# Editing a nanobody against a Bdellovibrio DUF4156 protein

A phenylalanine set in a loop is the most distinctive residue of this site on a DUF4156 domain-containing protein from Bdellovibrio.

Target sequence: MKALVSALLISFVSFSASARSIIPVNTFKDASLNVCPKDIVGCAHTINLDGKKTALAVDEDSRAAEQTINTLIGNAQFHKMKQTAPFTVKGYYTVRGVFPNPTVKRTVFVVLEVSDVKLAR

Starting nanobody: DVQLQASGGGSVQAGGSLRLSCVASQNVYSMLSVGWYRQVPGSQRERVALISGESIEYAGSVEGRFTISRDNAKNSIYLQMNNLKPEDSAVYYCRAFFGGEYWGQGTQVTVSS

Folding the sequences together gives this model.
Amino acid sequence: MKALVSALLISFVSFSASARSIIPVNTFKDASLNVCPKDIVGCAHTINLDGKKTALAVDEDSRAAEQTINTLIGNAQFHKMKQTAPFTVKGYYTVRGVFPNPTVKRTVFVVLEVSDVKLAR
Amino acid sequence: DVQLQASGGGSVQAGGSLRLSCVASQNVYSMLSVGWYRQVPGSQRERVALISGESIEYAGSVEGRFTISRDNAKNSIYLQMNNLKPEDSAVYYCRAFFGGEYWGQGTQVTVSS
Repeated sequence: MKALVSALLISFVSFSASARSIIPVNTFKDASLNVCPKDIVGCAHTINLDGKKTALAVDEDSRAAEQTINTLIGNAQFHKMKQTAPFTVKGYYTVRGVFPNPTVKRTVFVVLEVSDVKLAR
Repeated sequence: DVQLQASGGGSVQAGGSLRLSCVASQNVYSMLSVGWYRQVPGSQRERVALISGESIEYAGSVEGRFTISRDNAKNSIYLQMNNLKPEDSAVYYCRAFFGGEYWGQGTQVTVSS
């Protein structure tokens, strides 16, 4: 009756080997992007995580994630959507300088992986 | 299908400054990431400065000396390089990510002692 216990060999990996340094990695199943219109100057794309609007960054070494986020932005801009459909995201929080003044520091979410993507038609 | 054109390189004595420019064929603000890389012959390209969304990141070796910026009206990104050192000598490439990875042709920076 306890066969479920054996399936608990969830990968011990892991959780942080691919994250930069020791920062905890988080998964959000209902993430979405707030997307700036293509022609608006000074507007920044942001990410919603558990309903909280968060500054977005992407780990450039995670090329598939970078490409997928860019595709989501482009798809939303083409369809004039201000927000994408939900997707699953894996990443970590860190503090970075923000444009235009990098001496201003802000918590950002750095995207490592994206899945469960649905694009508007 | 993004085209990038880098310019502004040259020769300068140590302690000098240069400003690199990169003009894109599309609005740079709509790109997920834009940045500057450099390469010394025989070495791998290294990241110098990156804008990803609104986030900015610098290589530790250039932080405090280099400043990346962008001007969406001119479809351009810039790298202001101050207090240049001989070890900053390299070919500098701009990079954009918009439906794929795109590179400029490079601009040479040479810093003499």

Numbering runs sequentially along each chain, without an antibody scheme. Every structure and outcome here reflects a computed view of the interface, and none is a laboratory measurement. Each step edits the current lead, initially the starting nanobody, and is compared with it.

## Ile56Trp/Gly99Leu

Is Ile56Trp/Gly99Leu bad news for binding? Yes, the prediction is worse. The edits add hydrophobic bulk to CDR2 and CDR3, but neither design can be placed reliably on the target, so contacts cannot explain the result.

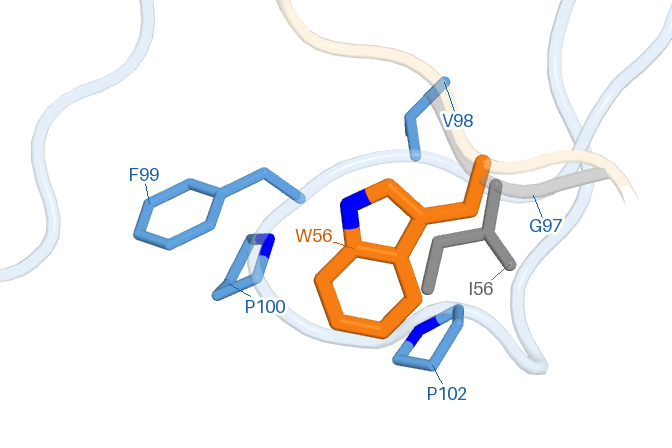
Ile56Trp near target Gly97, Val98 and Phe99, with the old side chain gray, the new one orange and target residues blue. Here and below, any dashes link polar atoms that lie close in one sampled model; the text goes by what most predictions agree on, which may be fewer bonds.

## Ser30Tyr

Does Ser30Tyr favour binding or disfavour it? It disfavours predicted binding. A small CDR1 side chain becomes a large aromatic one, but with both placements uncertain, the cause is unknown.

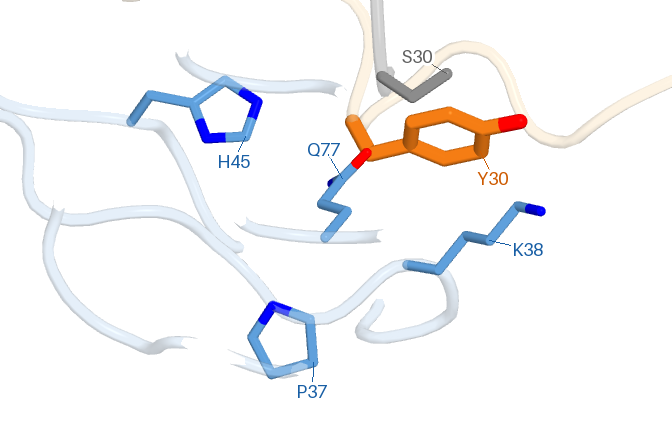
Ser30Tyr near target Pro37, Lys38, His45 and Gln77.

## Glu57Arg

True or false: Glu57Arg would cost the nanobody some binding? False; it gains predicted binding and becomes the current lead.

The nanobody now has a well-defined position, with CDR2's Arg57 forming a salt bridge to target Glu60 and lying against target Arg96 despite their shared charge. Reversing the charge plausibly turns repulsion from Glu60 into attraction.

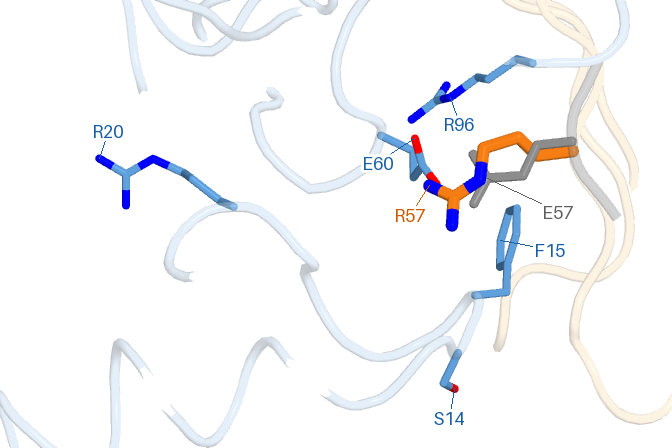
Glu57Arg near target Glu60 and Arg96.

## Ser52Val/Tyr58His

Is Ser52Val/Tyr58His bad news? Yes, modelled binding is worse.

In CDR2, Ser52 hydrogen-bonds to the backbone of target Val58, while binder Tyr58 has no consistent partner. After the edits, placement is uncertain again. Valine's lack of a hydroxyl may be responsible, but the two effects cannot be separated.

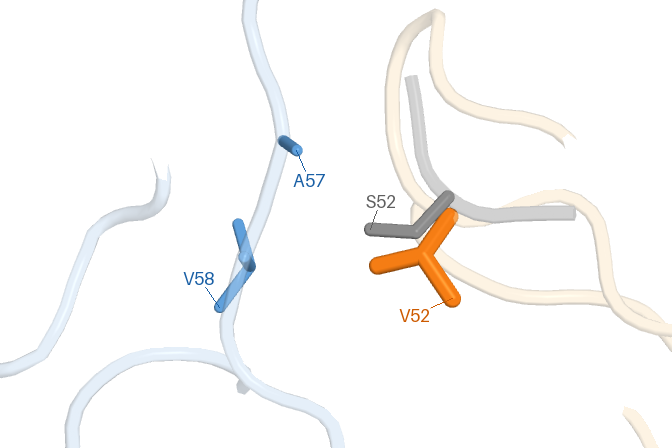
Ser52Val near target Ala57 and Val58.

## Leu32Glu

Does Leu32Glu help binding or hinder it? It greatly hinders predicted binding.

Leu32 in CDR1 nestles against target Val58 and the helix residues Ile69, Asn70 and Ile73. With glutamate, no reliable arrangement emerges, probably because this largely hydrophobic patch cannot repay the cost of stripping water from a charge.

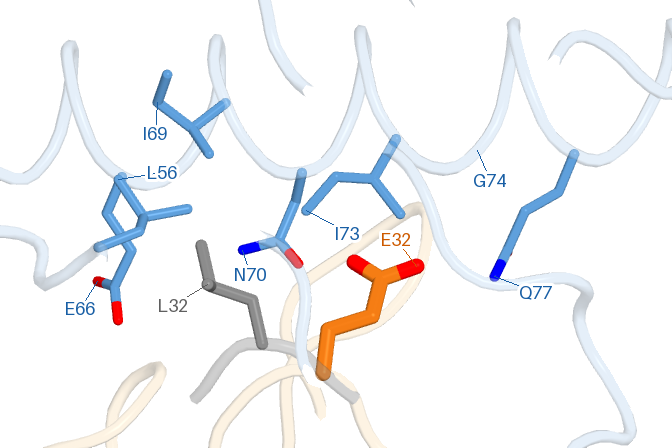
Leu32Glu laid onto the earlier design's pose, near target Ile69, Asn70 and Ile73.

## Gln26Arg

True or false: Gln26Arg would weaken binding? False; the prediction improves, and the edit joins Glu57Arg in the current lead.

Neither side chain at this CDR1 position touches the target consistently, and binder Phe97 loses its contact with target Asn70. The contacts do not explain the gain.

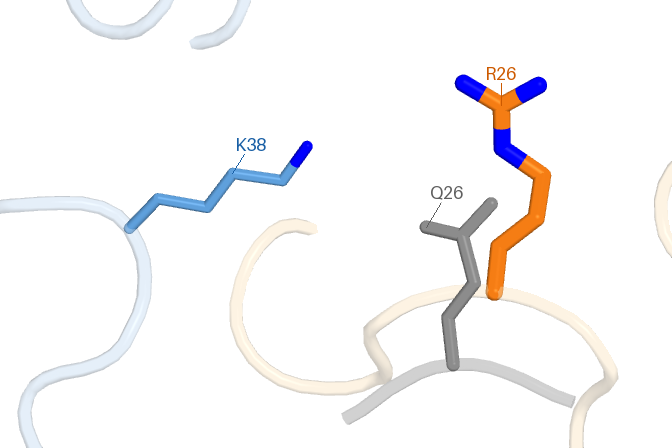
Gln26Arg near target Lys38.

## Glu54Gln

Is Glu54Gln bad news for binding? Neither good nor bad: the prediction is about the same, and the current lead keeps Glu54.

Both CDR2 residues rest against target Ala44 and Val98 and form backbone-to-backbone hydrogen bonds with target Leu56 and Phe99. Glutamine gives up a salt bridge to target Arg106, while binder Phe97 regains target Asn70. The bridge may be worth little, or its loss may be offset.

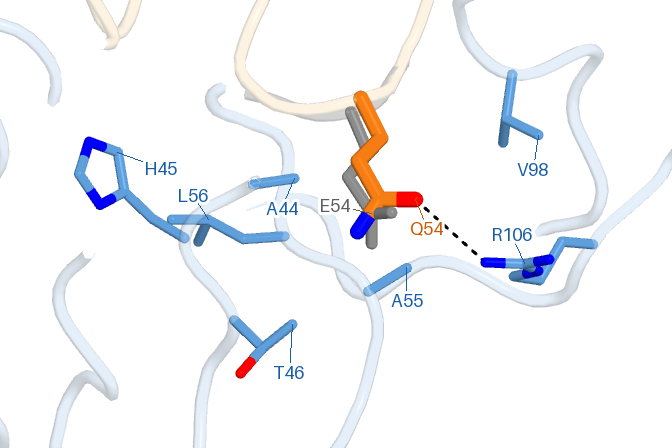
Glu54Gln near target Ala44, Leu56, Val98 and Arg106.

## Arg57Gly

Does Arg57Gly favour binding or disfavour it? It strongly disfavours computed binding.

Glycine has no side chain to pair with target Glu60 or lean on target Arg96, and the nanobody no longer settles into a clear position. This suggests that arginine does more than remove the original negative charge.

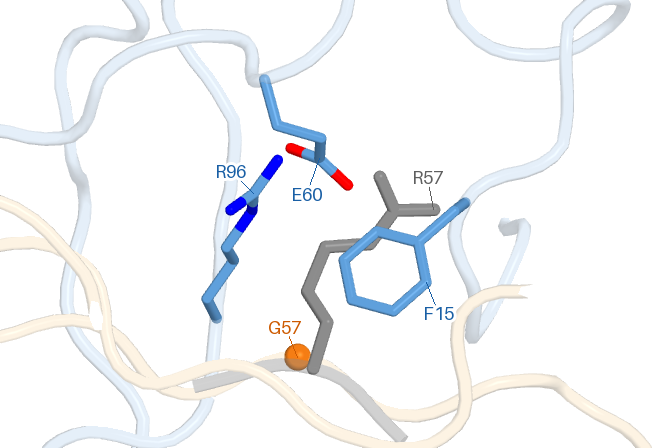
Arg57Gly near target Glu60 and Arg96.

## Leu50Asp/Phe97Leu

True or false: Leu50Asp/Phe97Leu would cost some binding? False; the predicted gain is large, and both edits enter the current lead.

In CDR2, Leu50's packing against target Glu60 gives way to an aspartate near that same acid, normally an unfavourable pairing. In CDR3, Phe97 touches target Glu66 and Gln67, whereas Leu97 touches only Glu66.

The nanobody also shifts. Its Arg47 switches salt bridges from target Asp61 to Glu60, its Arg57 adds one to target Asp59, and its Ser55 settles against target Arg96. Hydrogen bonds from binder Ser33 to target Glu66 and from binder Glu54 to target Leu56 disappear. Better pairing with the acidic loop may outweigh the costs, but neither edit can be credited alone.

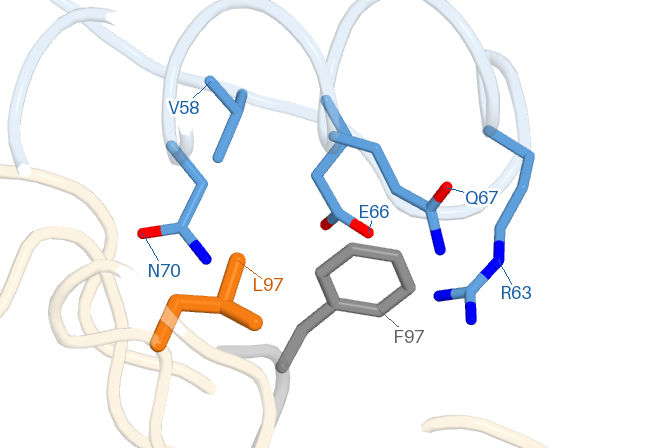
Phe97Leu near target Glu66, Gln67 and Asn70.

## Arg57Lys

Is Arg57Lys bad news? Yes, predicted binding falls.

Lysine keeps the bridge to target Asp59 but trades Glu60 for Asp61. It stays near the positive charge of target Arg96 without packing against it, and binder Ser55 loses its hydrogen bond to that residue. New CDR1 contacts with target Asp39 and Cys43 apparently do not compensate. Arginine's flat guanidinium group seems to matter beyond its charge.

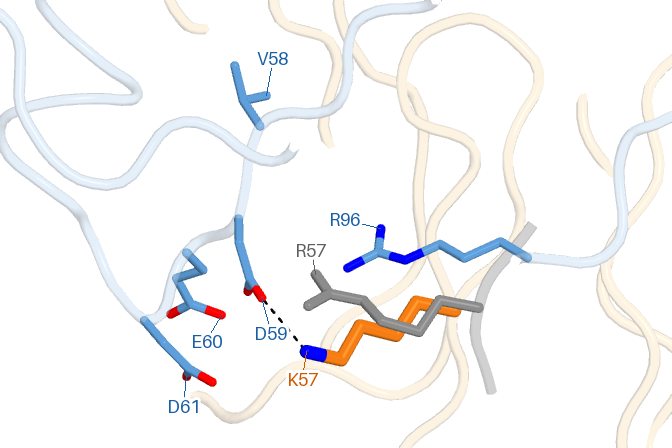
Arg57Lys near target Asp59, Glu60, Asp61 and Arg96.

## Leu32Ala

Does Leu32Ala help or hurt? It hurts modelled binding badly.

Leucine's fit against target Val58, Ile69, Asn70 and Ile73 gives way to an uncertain placement. Since alanine adds no charge, this step and Leu32Glu together suggest that the patch needs both nonpolar character and enough bulk.

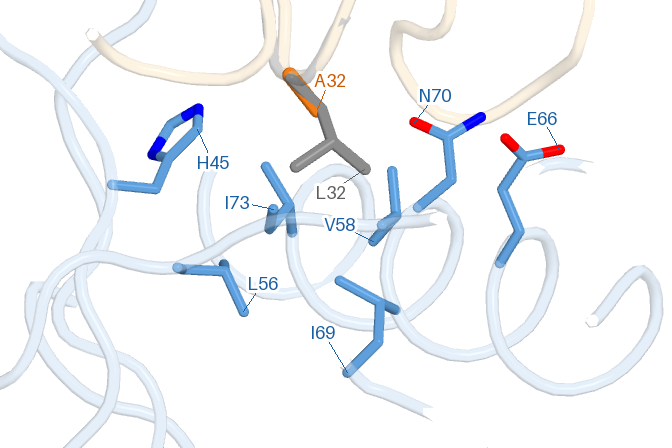
Leu32Ala laid onto the earlier design's pose, near target Val58, Ile69, Asn70 and Ile73.

## Ser52Met

True or false: Ser52Met would cost the nanobody some binding? True, and the predicted loss is large.

Ser52 in CDR2 touches target Ala57 and hydrogen-bonds to the backbone of target Val58, whereas methionine only packs against target Val58 and Glu66. Binder Leu32 loses target Val58, and binder Arg47 its bridge to target Glu60. A larger side chain without a hydroxyl seems a poor fit, which is also consistent with the earlier valine variant.

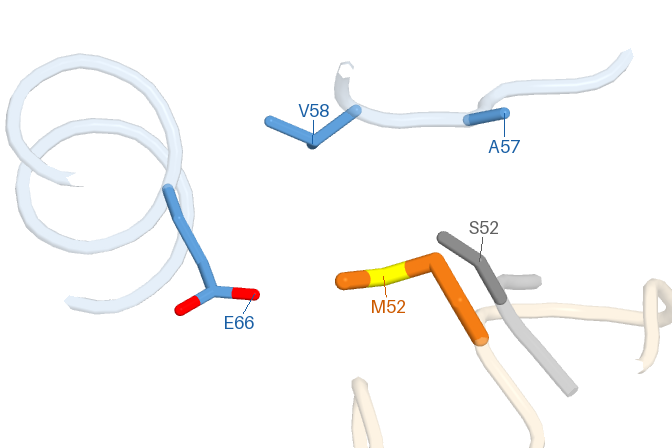
Ser52Met near target Ala57, Val58 and Glu66.

## Ser30Gly/Gly99Lys

Is Ser30Gly/Gly99Lys bad news? Yes, some predicted binding is lost.

Binder Ser30 hydrogen-bonds to target Gln77 and the backbone of target Pro37 and Lys38. Glycine loses these, keeping only its own backbone bond to target His45. In CDR3, Lys99 preserves a backbone bond to target Asn70 but brings a second positive charge near target Lys38, which binder Phe98 stops touching. Either edit could be responsible for the decline, which comes despite a new hydrogen bond from binder Tyr37 to target Glu60.

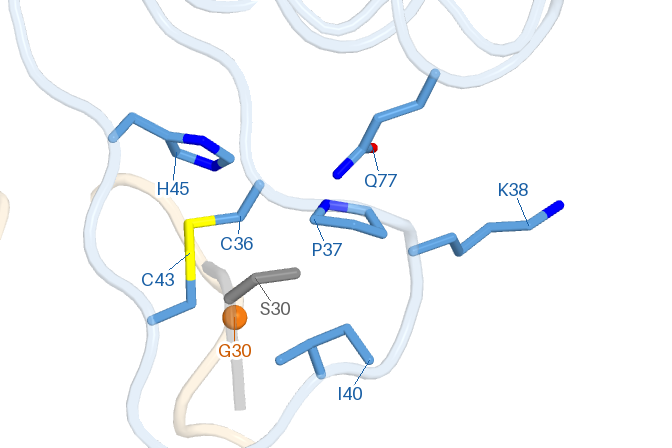
Ser30Gly near target Pro37, Lys38, His45 and Gln77.

## Ser30Ile

Does Ser30Ile favour binding or disfavour it? It strongly disfavours predicted binding.

Isoleucine exchanges serine's hydrogen bonds for packing against target Cys36, Ile40, Cys43 and His45, and binder Ser55 loses its bond to target Arg96. With the tyrosine and glycine variants, this suggests a position suited to a small hydroxyl side chain.

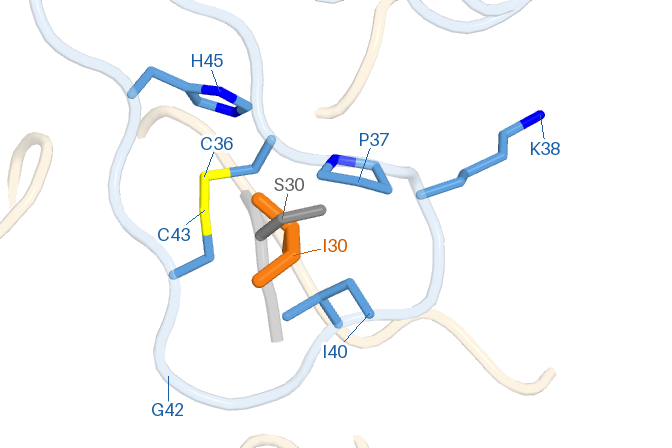
Ser30Ile near target Cys36, Ile40, Cys43 and His45.

## Tyr29Phe

True or false: Tyr29Phe would cost some binding? True, according to the prediction.

Tyr29 in CDR1 lies against target Asp39, Ile40 and Val41, while phenylalanine makes no lasting contact. Binder Ser69 also loses target Phe99. The hydroxyl may help seat the ring, though no specific hydrogen bond accounts for this.

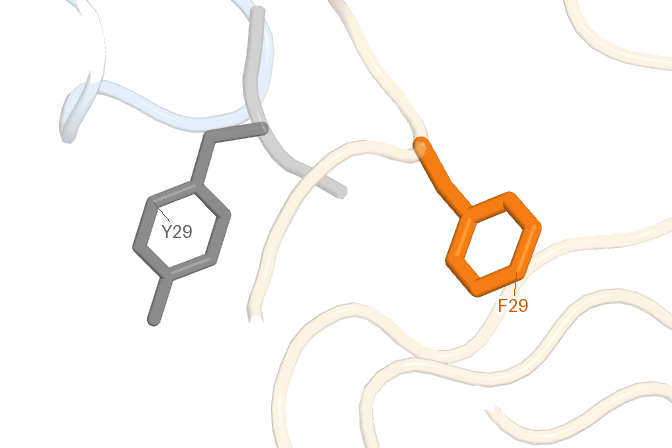
Tyr29Phe with the old binder laid onto the new pose and no target residue close enough to draw.

## Arg57Val

Is Arg57Val bad news? Yes, computed binding is far worse.

Valine touches target Glu60 and Arg96 but cannot form arginine's salt bridges to target Asp59 and Glu60. Binder Arg47 loses its bridge too. Packing alone appears insufficient beside this acidic loop.

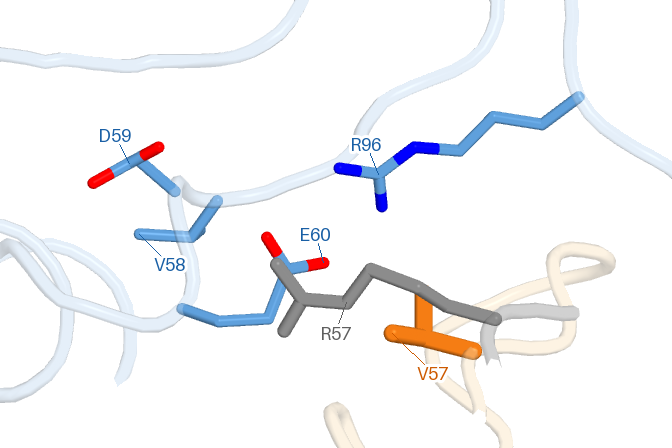
Arg57Val near target Asp59, Glu60 and Arg96.

## Arg95Phe

Does Arg95Phe help binding or hinder it? It greatly hinders predicted binding.

Arg95 in CDR3 forms a salt bridge with target Glu66, although target Arg63 is nearby. Phenylalanine leaves the complex ill-defined, suggesting that the bridge outweighs the repulsion.

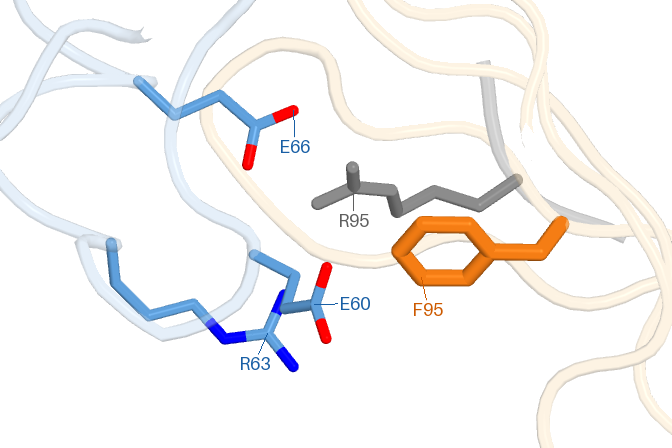
Arg95Phe near target Glu60, Arg63 and Glu66.

## What does this target want from a binder?

The best design carries Gln26Arg/Leu50Asp/Glu57Arg/Phe97Leu. Its predicted binding is far better than the start's, and its interface is modelled with confidence.

Final sequence: DVQLQASGGGSVQAGGSLRLSCVASRNVYSMLSVGWYRQVPGSQRERVADISGESIRYAGSVEGRFTISRDNAKNSIYLQMNNLKPEDSAVYYCRALFGGEYWGQGTQVTVSS

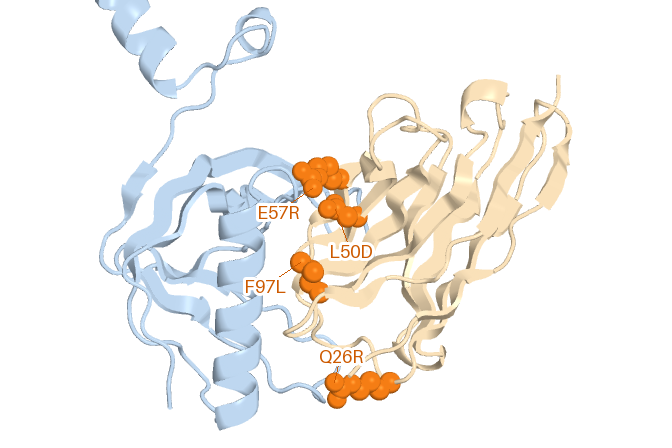
The final complex, with the target pale blue, the binder pale orange and side chains that differ from the start as orange spheres.

The predictions favour arginines facing the target's acids: binder Arg57 at Asp59 and Glu60, supported by framework Arg47, and binder Arg95 at Glu66. They favour leucine at binder position 32 against the hydrophobic patch, small hydrogen-bonding serines at 30 and 52, and tyrosine at 29. Binder Asp50 and Leu97 are supported only as a pair, and Arg26 helps for no evident reason.

Target Phe99 is surrounded by binder Ile51, Ile56, Ser69 and Arg70. It also bonds to the backbone of binder position 54, where glutamate and glutamine serve about equally.

The predictions argue against a negatively charged or shortened side chain at binder position 32, added bulk at 30 or 52, removing the hydroxyl at 29, and replacing Arg95 with phenylalanine. At 57, even lysine falls short of arginine.